An aspartate, flanked by two valines in a surface loop, put a negative charge in the middle of an otherwise greasy patch. That patch belonged to our target, N-(5'-phosphoribosyl)anthranilate isomerase from Planctomycetota, and the binder was a nanobody, numbered here sequentially along its chain. All structures and all shifts in binding were computed, and none was checked by experiment.

The target sequence: MIRVKICGITTVEDARMASEAGADALGFNFYQQSPRSVSVEMAVQIAHAIPADVVRVGVFVNETVQSIRRVVEQVGLDQVQLHGDEPPEFLANFVDVSLIRAFRCRDEGWGPVQSYLEQCTKQNVTPAAVLLDAYSANSYGGTGHRLDWHMVADRERSIGDMPTLLAGGLNPDNVGDAITIARPTGVDVASGVETEPGIKSKELVTRFVNASRRAFENPQ

The starting nanobody: QVQLQESGGGLVQPGGSLRLSCAASGFTFSLYYMGWFRQAPGKEREFVAASNLVDGSTNYADSVKGRFTISTDNAKNTVYLQMNSLNSGDTAVYYCAAAVIREIKGGVPVFKSYWGQGTQVTVSS

The predicted pose of the binder on its target:
């Protein structure tokens, strides 16, 4: 069961620590341009070092089917997160793998996500979940690219009962409120629990997991 | 513990037909998908066809649409692949795959996939 995902894991020590803190899933970023990228060799070592019941999620951006499949097999990934522009028909290549389709959200509302999922349904290629990433690569005036947590709470009208991971800008101080307001299926964090890109803080990870579990167990 | 038993492969002439079957056993969770992949010599494994065992929907690779038909017998947890109008491009080892849902209580679903040993299909040129 995934409620809490820690993404951008790059070391065995951080993977063990996040697992011990109670993370349900760990994310390995295979996009080489990411400051949180990890080599396939390192991801194999990490996967061997963590409990079998911790979900291994590989993150890919516009990779080929063949490349993704090699990494899935080599690392032993349980889930694939497609974080690029992969069209609905691409998902058919992975019906045997649990897929997260990630969207970099902007001020466009639900239209693009809803249209994408409608095409998935028409093609019989429904992802296991969507991830809503509040991307803000150069914030202009504060909230231009922030995800509205109230919009996420109202998602049923647009995407039905699709399992939804909330991501982007989460940290130990805000994740409790994010869960309470947005009522997501689960949460995802990368930079909000780091001391520097790709290096996790035990304190921040522990606080994040505890705050998340508390909020999920005591819904309002 | 999960076991997949494939049968029905063999040698066939171009234009001919074969029917593959695959039975799944030994699972304690719900089956979500069963399907077929294939691997030709020197090539990567590729998707052929799948059936969603929850809603009955099907998916096919473009290269087999209209020639191959996937069907299921849910009482026996068995999937079949009827392969018609076979050509030399269909020569491969065909692998059965099953995706089993791990139990989920209010979280994001995760699948575990299991693979058969493979069955050889050879279309003589």
């Amino acid at each position: 069961m995934i409620r809490v995902k820690i993404c951008g894991i790059t070391t065995v020590e951080d993977a063990r620590m996040a697992s011990e803190a109670g993370a349900d899933a760990l994310g390995f970023n295979f996009y080489q341009q990411s400051p949180r990228s990890v080599s396939v060799e390192m991801a194999v070592q990490i996967a061997h070092a963590i409990p079998a019941d911790v979900v291994r999620v590989g993150v890919f951006v516009n990779e080929t089917v063949q490349s993704i499949r090699r990494v899935v097999e080599q690392v032993g990934l349980d889930q694939v997160q497609l974080h690029g522009d992969e069209p609905p028909e691409f998902l058919a290549n992975f019906v045997d793998v649990s897929l997260i389709r990630a969207f970099r959200c902007r001020d466009e509302g639900w239209g693009p996500v809803q249209s994408y999922l409608e095409q998935c349904t028409k093609q019989n290629v429904t992802p296991a979940a969507v991830l809503l990433d509040a991307y803000s690569a150069n914030s202009y005036g504060g909230t231009g690219h922030r995800l509205d947590w109230h919009m996420v709470a109202d998602r049923e009208r647009s995407i039905g009962d699709m399992p939804t991971l909330l991501a982007g800008g989460l940290n130990p101080d805000n994740v409790g409120d994010a869960i309470t307001i947005a009522r997501p299926t689960g949460v995802d964090v990368a930079s909000g629990v780091e001391t520097e890109p790709g290096i996790k803080s035990k304190e921040l990870v522990t606080r994040f997991v505890n705050a998340s579990r508390r909020a999920f167990e005591n819904p309002q | 513990q999960v076991q997949l038993q494939e049968s029905g492969g063999g040698l066939v002439q171009p234009g001919g037909s074969l029917r593959l079957s695959c039975a799944a056993s030994g699972f304690t969770f719900s089956l979500y998908y069963m399907g077929w992949f294939r691997q030709a010599p020197g090539k990567e494994r590729e998707f052929v066809a799948a059936s969603n065992l929850v809603d009955g929907s099907t998916n096919y690779a473009d290269s087999v649409k209209g020639r191959f038909t996937i069907s299921t017998d849910n009482a026996k947890n068995t999937v079949y692949l009827q392969m018609n109008s076979l050509n030399s491009g269909d020569t491969a080892v065909y692998y059965c795959a099953a995706a089993v849902i791990r139990e989920i209580k209010g979280g994001v679903p995760v699948f575990k996939s299991y693979w058969g040993q493979g069955t050889q299909v050879t279309v003589s040129s």

The aspartate was the target's D96. In the starting model, the binder's CDR1, CDR2 and framework gathered around it and V95, while CDR3 stretched toward the target's N-terminus. Each mutant was built on the running best and compared with it.

## S113→Y

Our first swap, S113→Y in CDR3, sent computed binding down. Serine had rested against the target's D96 and hydrogen-bonded to its backbone. The mutant could not be placed reliably, perhaps because the ring needed more room.

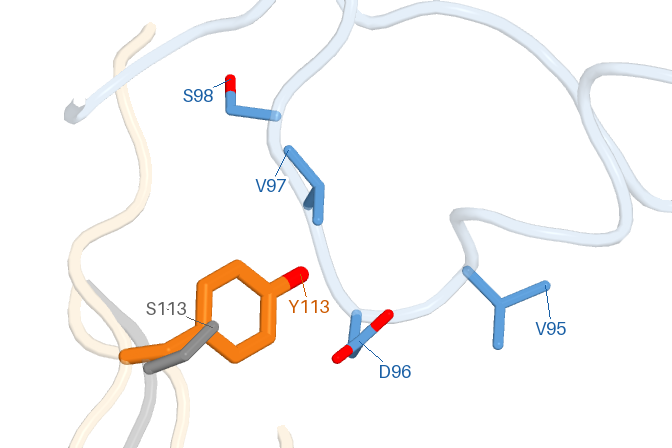
S113→Y beside target residues V95 to S98, with the old side chain gray, the new one orange and the target blue. Dashes in these pictures mark polar contacts in a single prediction; the text counts only contacts that most of the models share.

## R102→L and G107→F

Pairing R102→L with G107→F in CDR3 gave a predicted loss. R102 had only grazed the target's D53 and V55, and G107 its M1, I2, R3 and T185. No dependable binding mode emerged, and neither swap could be blamed separately.

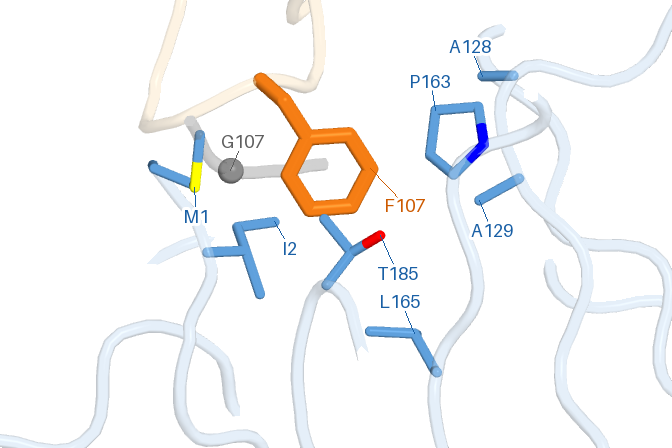
G107→F with target residues including M1, I2, L165 and T185.

## S113→L

With S113→L, computed binding fell. Leucine had no hydroxyl to offer the backbone of the target's D96, and it added bulk. Either might explain why its placement was uncertain.

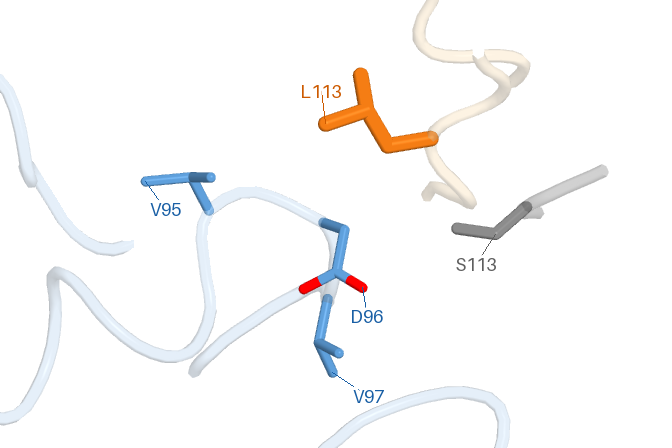
S113→L with target residues V95, D96 and V97.

## Y33→G and N59→D

Y33→G in CDR1, together with N59→D in CDR2, produced a large predicted loss. Y33 had leaned on the target's V95, and N59 had hydrogen-bonded to the backbone of Q123. The mutant found no convincing fit, and the two effects could not be separated here.

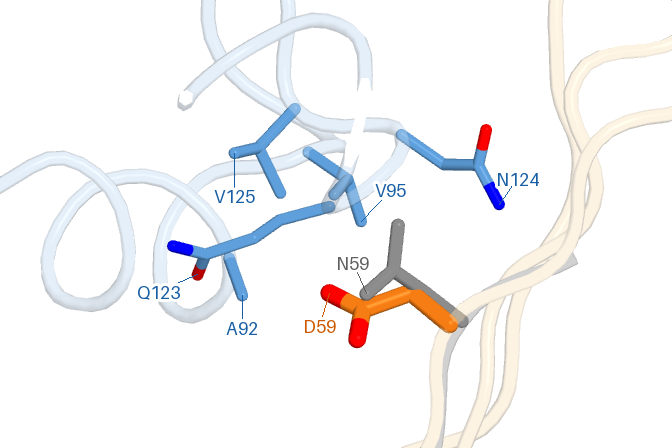
N59→D laid onto the earlier design's pose, near target residues V95, Q123 and N124.

## S57→K and I104→K

S57→K in CDR2 and I104→K in CDR3 brought a predicted gain, and both were carried into the new running best. Position 104 went from brushing the target's M1 to lying against it, plausibly using lysine's long hydrocarbon stem. Position 57 loosened from the target's N124, only skimming it and T121.

Elsewhere, the binder's F111 reached the target's D96, but several contacts disappeared, including the salt bridge from binder E44 to target R70. This mixed picture gave neither lysine sole credit.

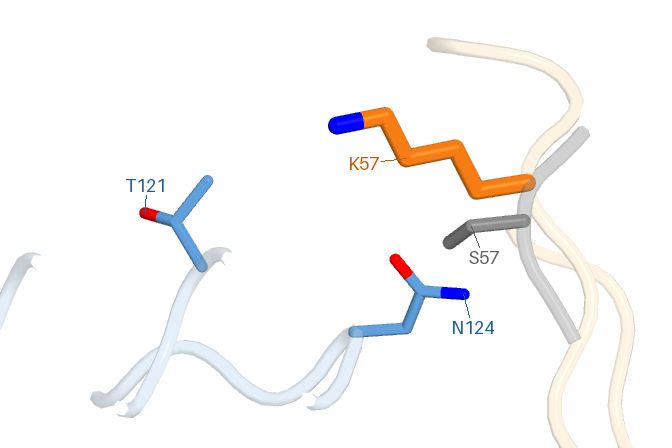
S57→K with target residues T121 and N124.

## V108→L

Computed binding dropped sharply with V108→L in CDR3. Valine had nestled among the target's A129, L165 and T185, its backbone hydrogen-bonded to that of I2. The mutant had no trustworthy placement. Leucine is just one carbon larger, so I inferred a snug pocket, sensitive to shape.

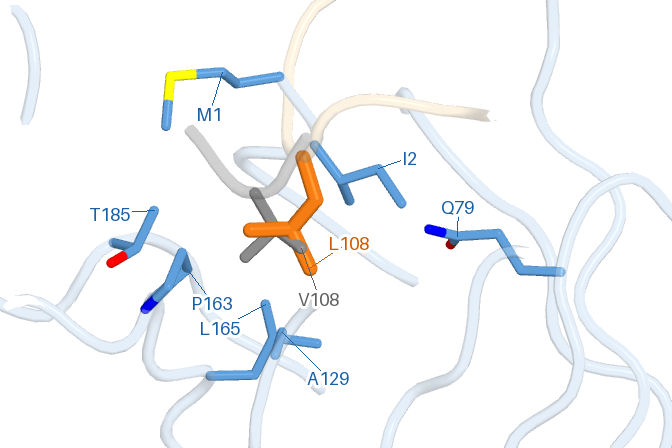
V108→L with target residues including I2, A129, L165 and T185.

## Y33→L

Y33→L left computed binding about where it was, and we kept tyrosine. The ring had by now been touching the target's V95 and D96, whereas leucine touched only V95. The binder's E44 regained its salt bridge to target R70. An aromatic ring seemed dispensable here.

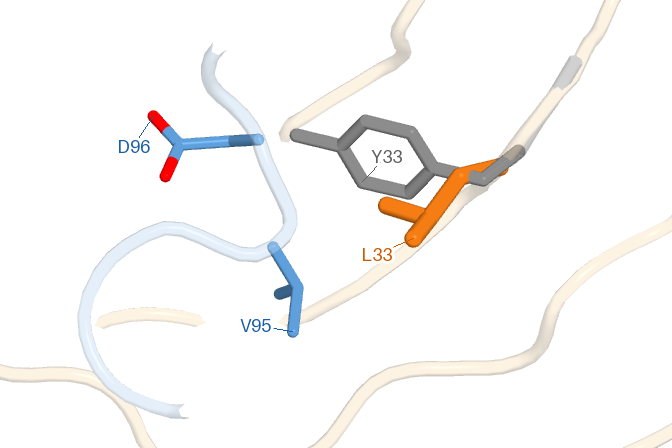
Y33→L with target residues V95 and D96.

## Y33→V

Y33→V raised computed binding and became the running best. Like leucine, valine kept the target's V95 and let go of D96. Around it, the binder's F47, A50 and K57 settled against the target's A92, V95 and N124, respectively, although S113 lost its hydrogen bond. Possibly the more compact side chain let its neighbors approach.

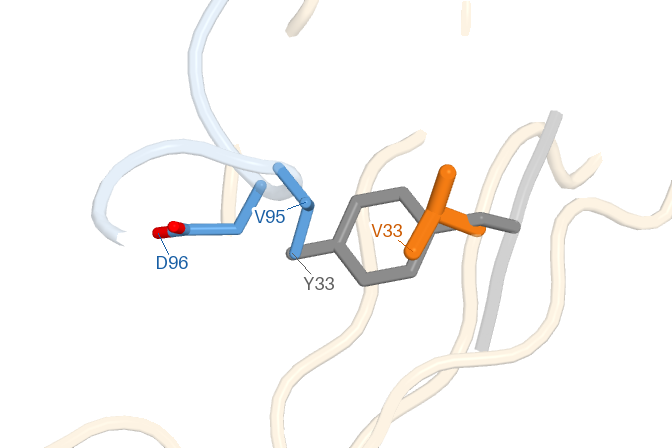
Y33→V with target residues V95 and D96.

## S113→Y with valine at 33

On this background, S113→Y caused a large predicted loss, and no reliable complex formed in the model. Serine had still been touching the target's D96, but without the hydrogen bond, so bulk looked the likelier problem.

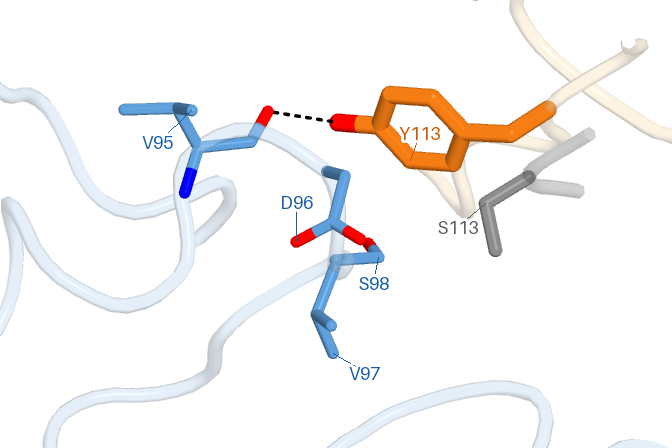
S113→Y with target residues V95 to S98.

## S113→K

S113→K lowered computed binding. Lysine did replace serine's simple contact with a salt bridge to the target's D96. But the binder's F47 came away from target A92 and V95, and its E44 shifted from Q66 to Q74. The charge pair apparently failed to repay the lost hydrophobic packing.

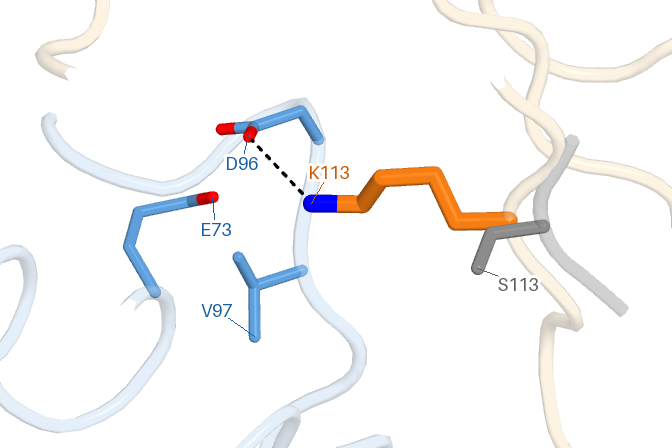
S113→K with target residues E73, D96 and V97, the old binder laid onto the new pose.

## P109→E

A large predicted loss followed P109→E in CDR3. Proline had sat against the target's P163, with its backbone hydrogen-bonded to Q79 and S98. The mutant's position could not be pinned down. Glutamate probably loosened the loop while bringing charge to a nonpolar contact.

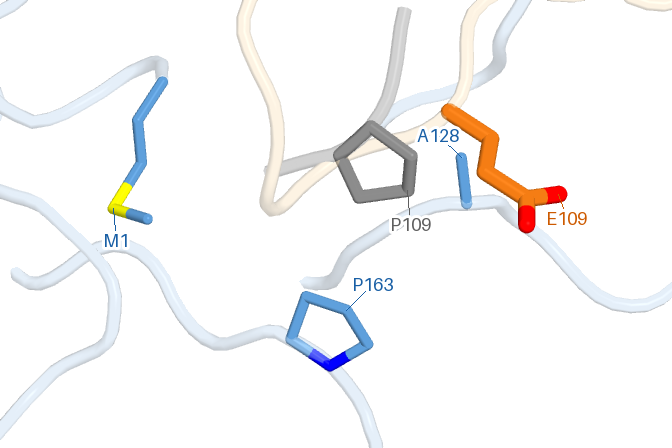
P109→E with target residues M1, A128 and P163.

## T58→N

T58→N in CDR2 made no real difference to computed binding, so threonine stayed. Both residues hydrogen-bonded to the target's N124 through their own backbone, which likely made the side chain unimportant.

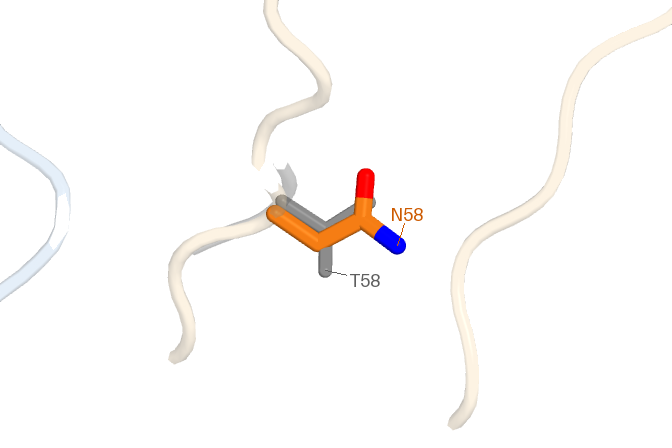
T58→N, with no target residue close enough to be drawn.

## K104→L

For K104→L, computed binding went down. Lysine had lain along the target's M1, which leucine hardly reached. Nearby, the binder's V108, P109 and V110 lost their respective contacts with target T185, P163 and M1. The original isoleucine had also made only glancing contact, suggesting that reach mattered more than greasiness.

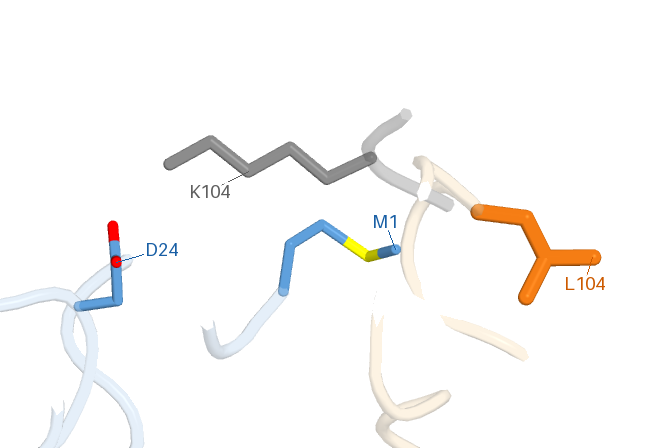
K104→L with target residues M1 and D24.

## N59→D

On its own, N59→D gave a large predicted loss, with no credible docking arrangement. Asparagine's amide could donate a hydrogen bond to the backbone of the target's Q123. Aspartate could not, and would probably face a carbonyl oxygen with a negative charge. This swap might therefore have been enough to explain its earlier pairing with Y33→G.

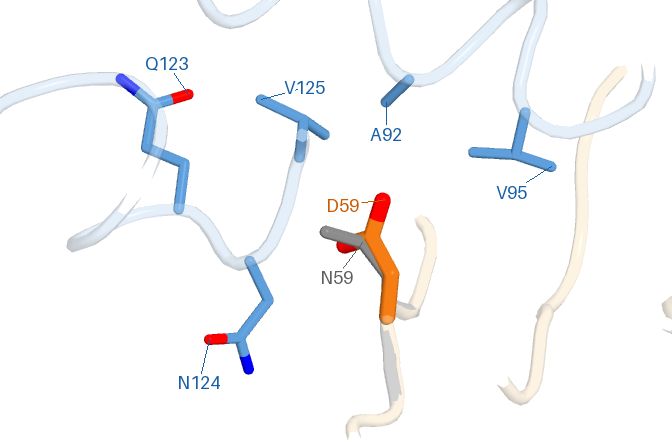
N59→D laid onto the earlier design's pose, near target residues Q123, N124 and V125.

## A99→V

A99→V in CDR3 delivered a predicted gain and joined the running best. Both side chains touched the target's D96, and valine may have filled the space more fully. The binder's S113 traded its packing against D96 for a restored backbone hydrogen bond, and F47 added contact with target N93. The gain came despite binder E44 approaching the like-charged target E73.

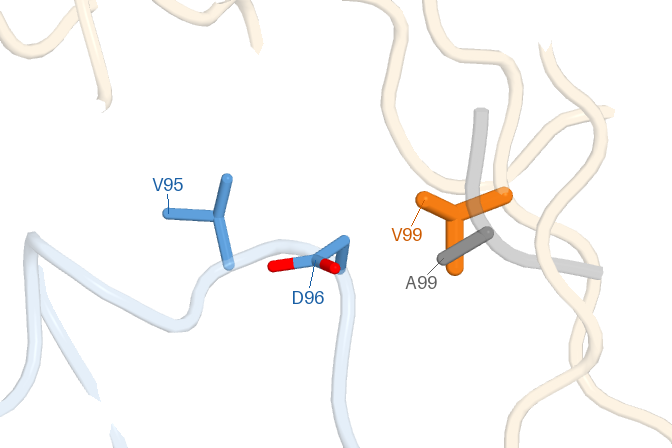
A99→V with target residues V95 and D96.

## S113→Y with valine at 99

Here S113→Y drove computed binding far down. Serine had been hydrogen-bonded to the backbone of the target's D96, and the mutant again could not be positioned with confidence. The neighboring swaps had apparently made no room for a ring.

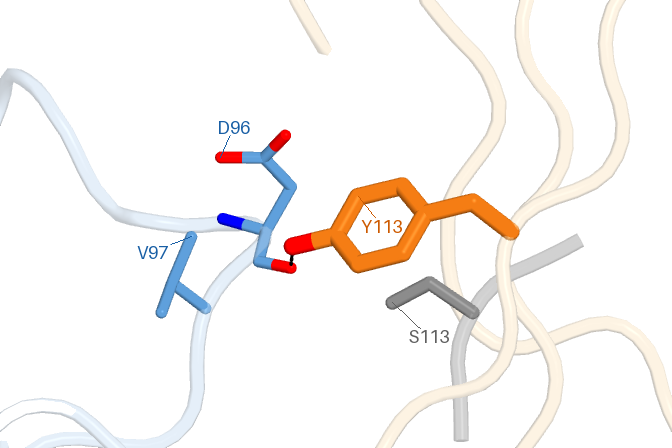
S113→Y with target residues D96 and V97.

## D55→T and S113→Y

Combining D55→T in CDR2 with S113→Y led to a large predicted loss and an unresolved binding mode. D55 had had no steady partner on the target, while S113 had held the backbone of target D96. Tyrosine alone had done comparable damage, so the effect of threonine remained unknown.

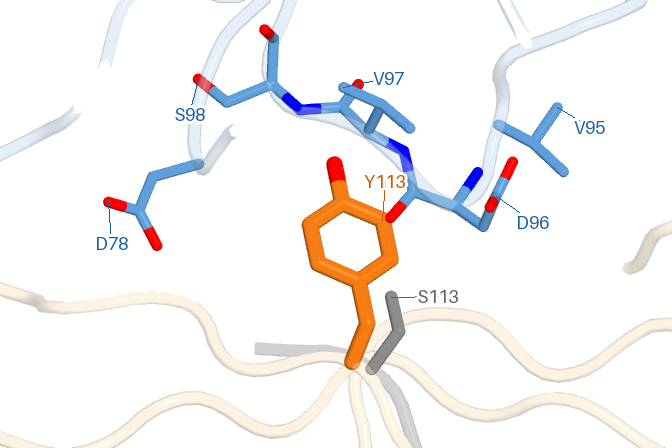
S113→Y laid onto the earlier design's pose, with target residues D78 and V95 to S98.

## What the target wanted

The overall best design carried Y33→V, S57→K, A99→V and I104→K. It showed a large predicted gain over the start, though its modelled interface was only moderately certain.

The final nanobody: QVQLQESGGGLVQPGGSLRLSCAASGFTFSLYVMGWFRQAPGKEREFVAASNLVDGKTNYADSVKGRFTISTDNAKNTVYLQMNSLNSGDTAVYYCAAVVIREKKGGVPVFKSYWGQGTQVTVSS

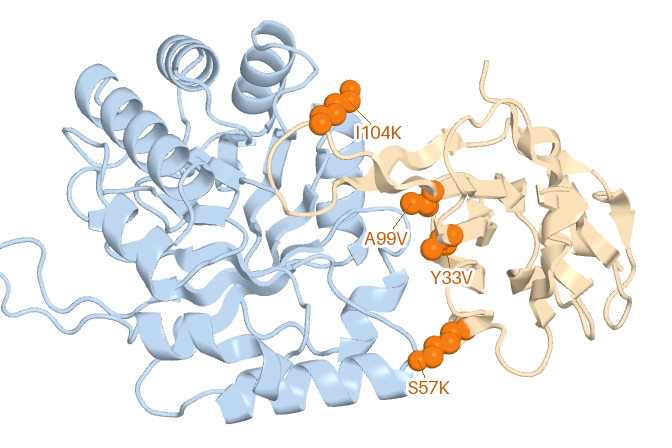
The whole final complex, with the target pale blue, the binder pale orange and the side chains that differ from the start as orange spheres.

Around the target's V95 and D96, the predictions favored compact valines at binder positions 33 and 99, alongside the framework rings of F37, F47 and W115. At 113 they favored a small serine over every larger residue tried, even one that formed a salt bridge.

Further along CDR3, they favored valine at 108 for the pocket by the target's L165, proline at 109 against P163, and a long lysine at 104 beside M1. In CDR2, they favored a hydrogen-bond donor at 59 for the target's Q123 backbone. Position 58 accepted either residue tested, and lysine at 57 was never tested alone.

The changes to avoid, by these predictions, were added bulk at binder positions 108 and 113, a shorter greasy side chain at 104, and negative charge at 59 or 109.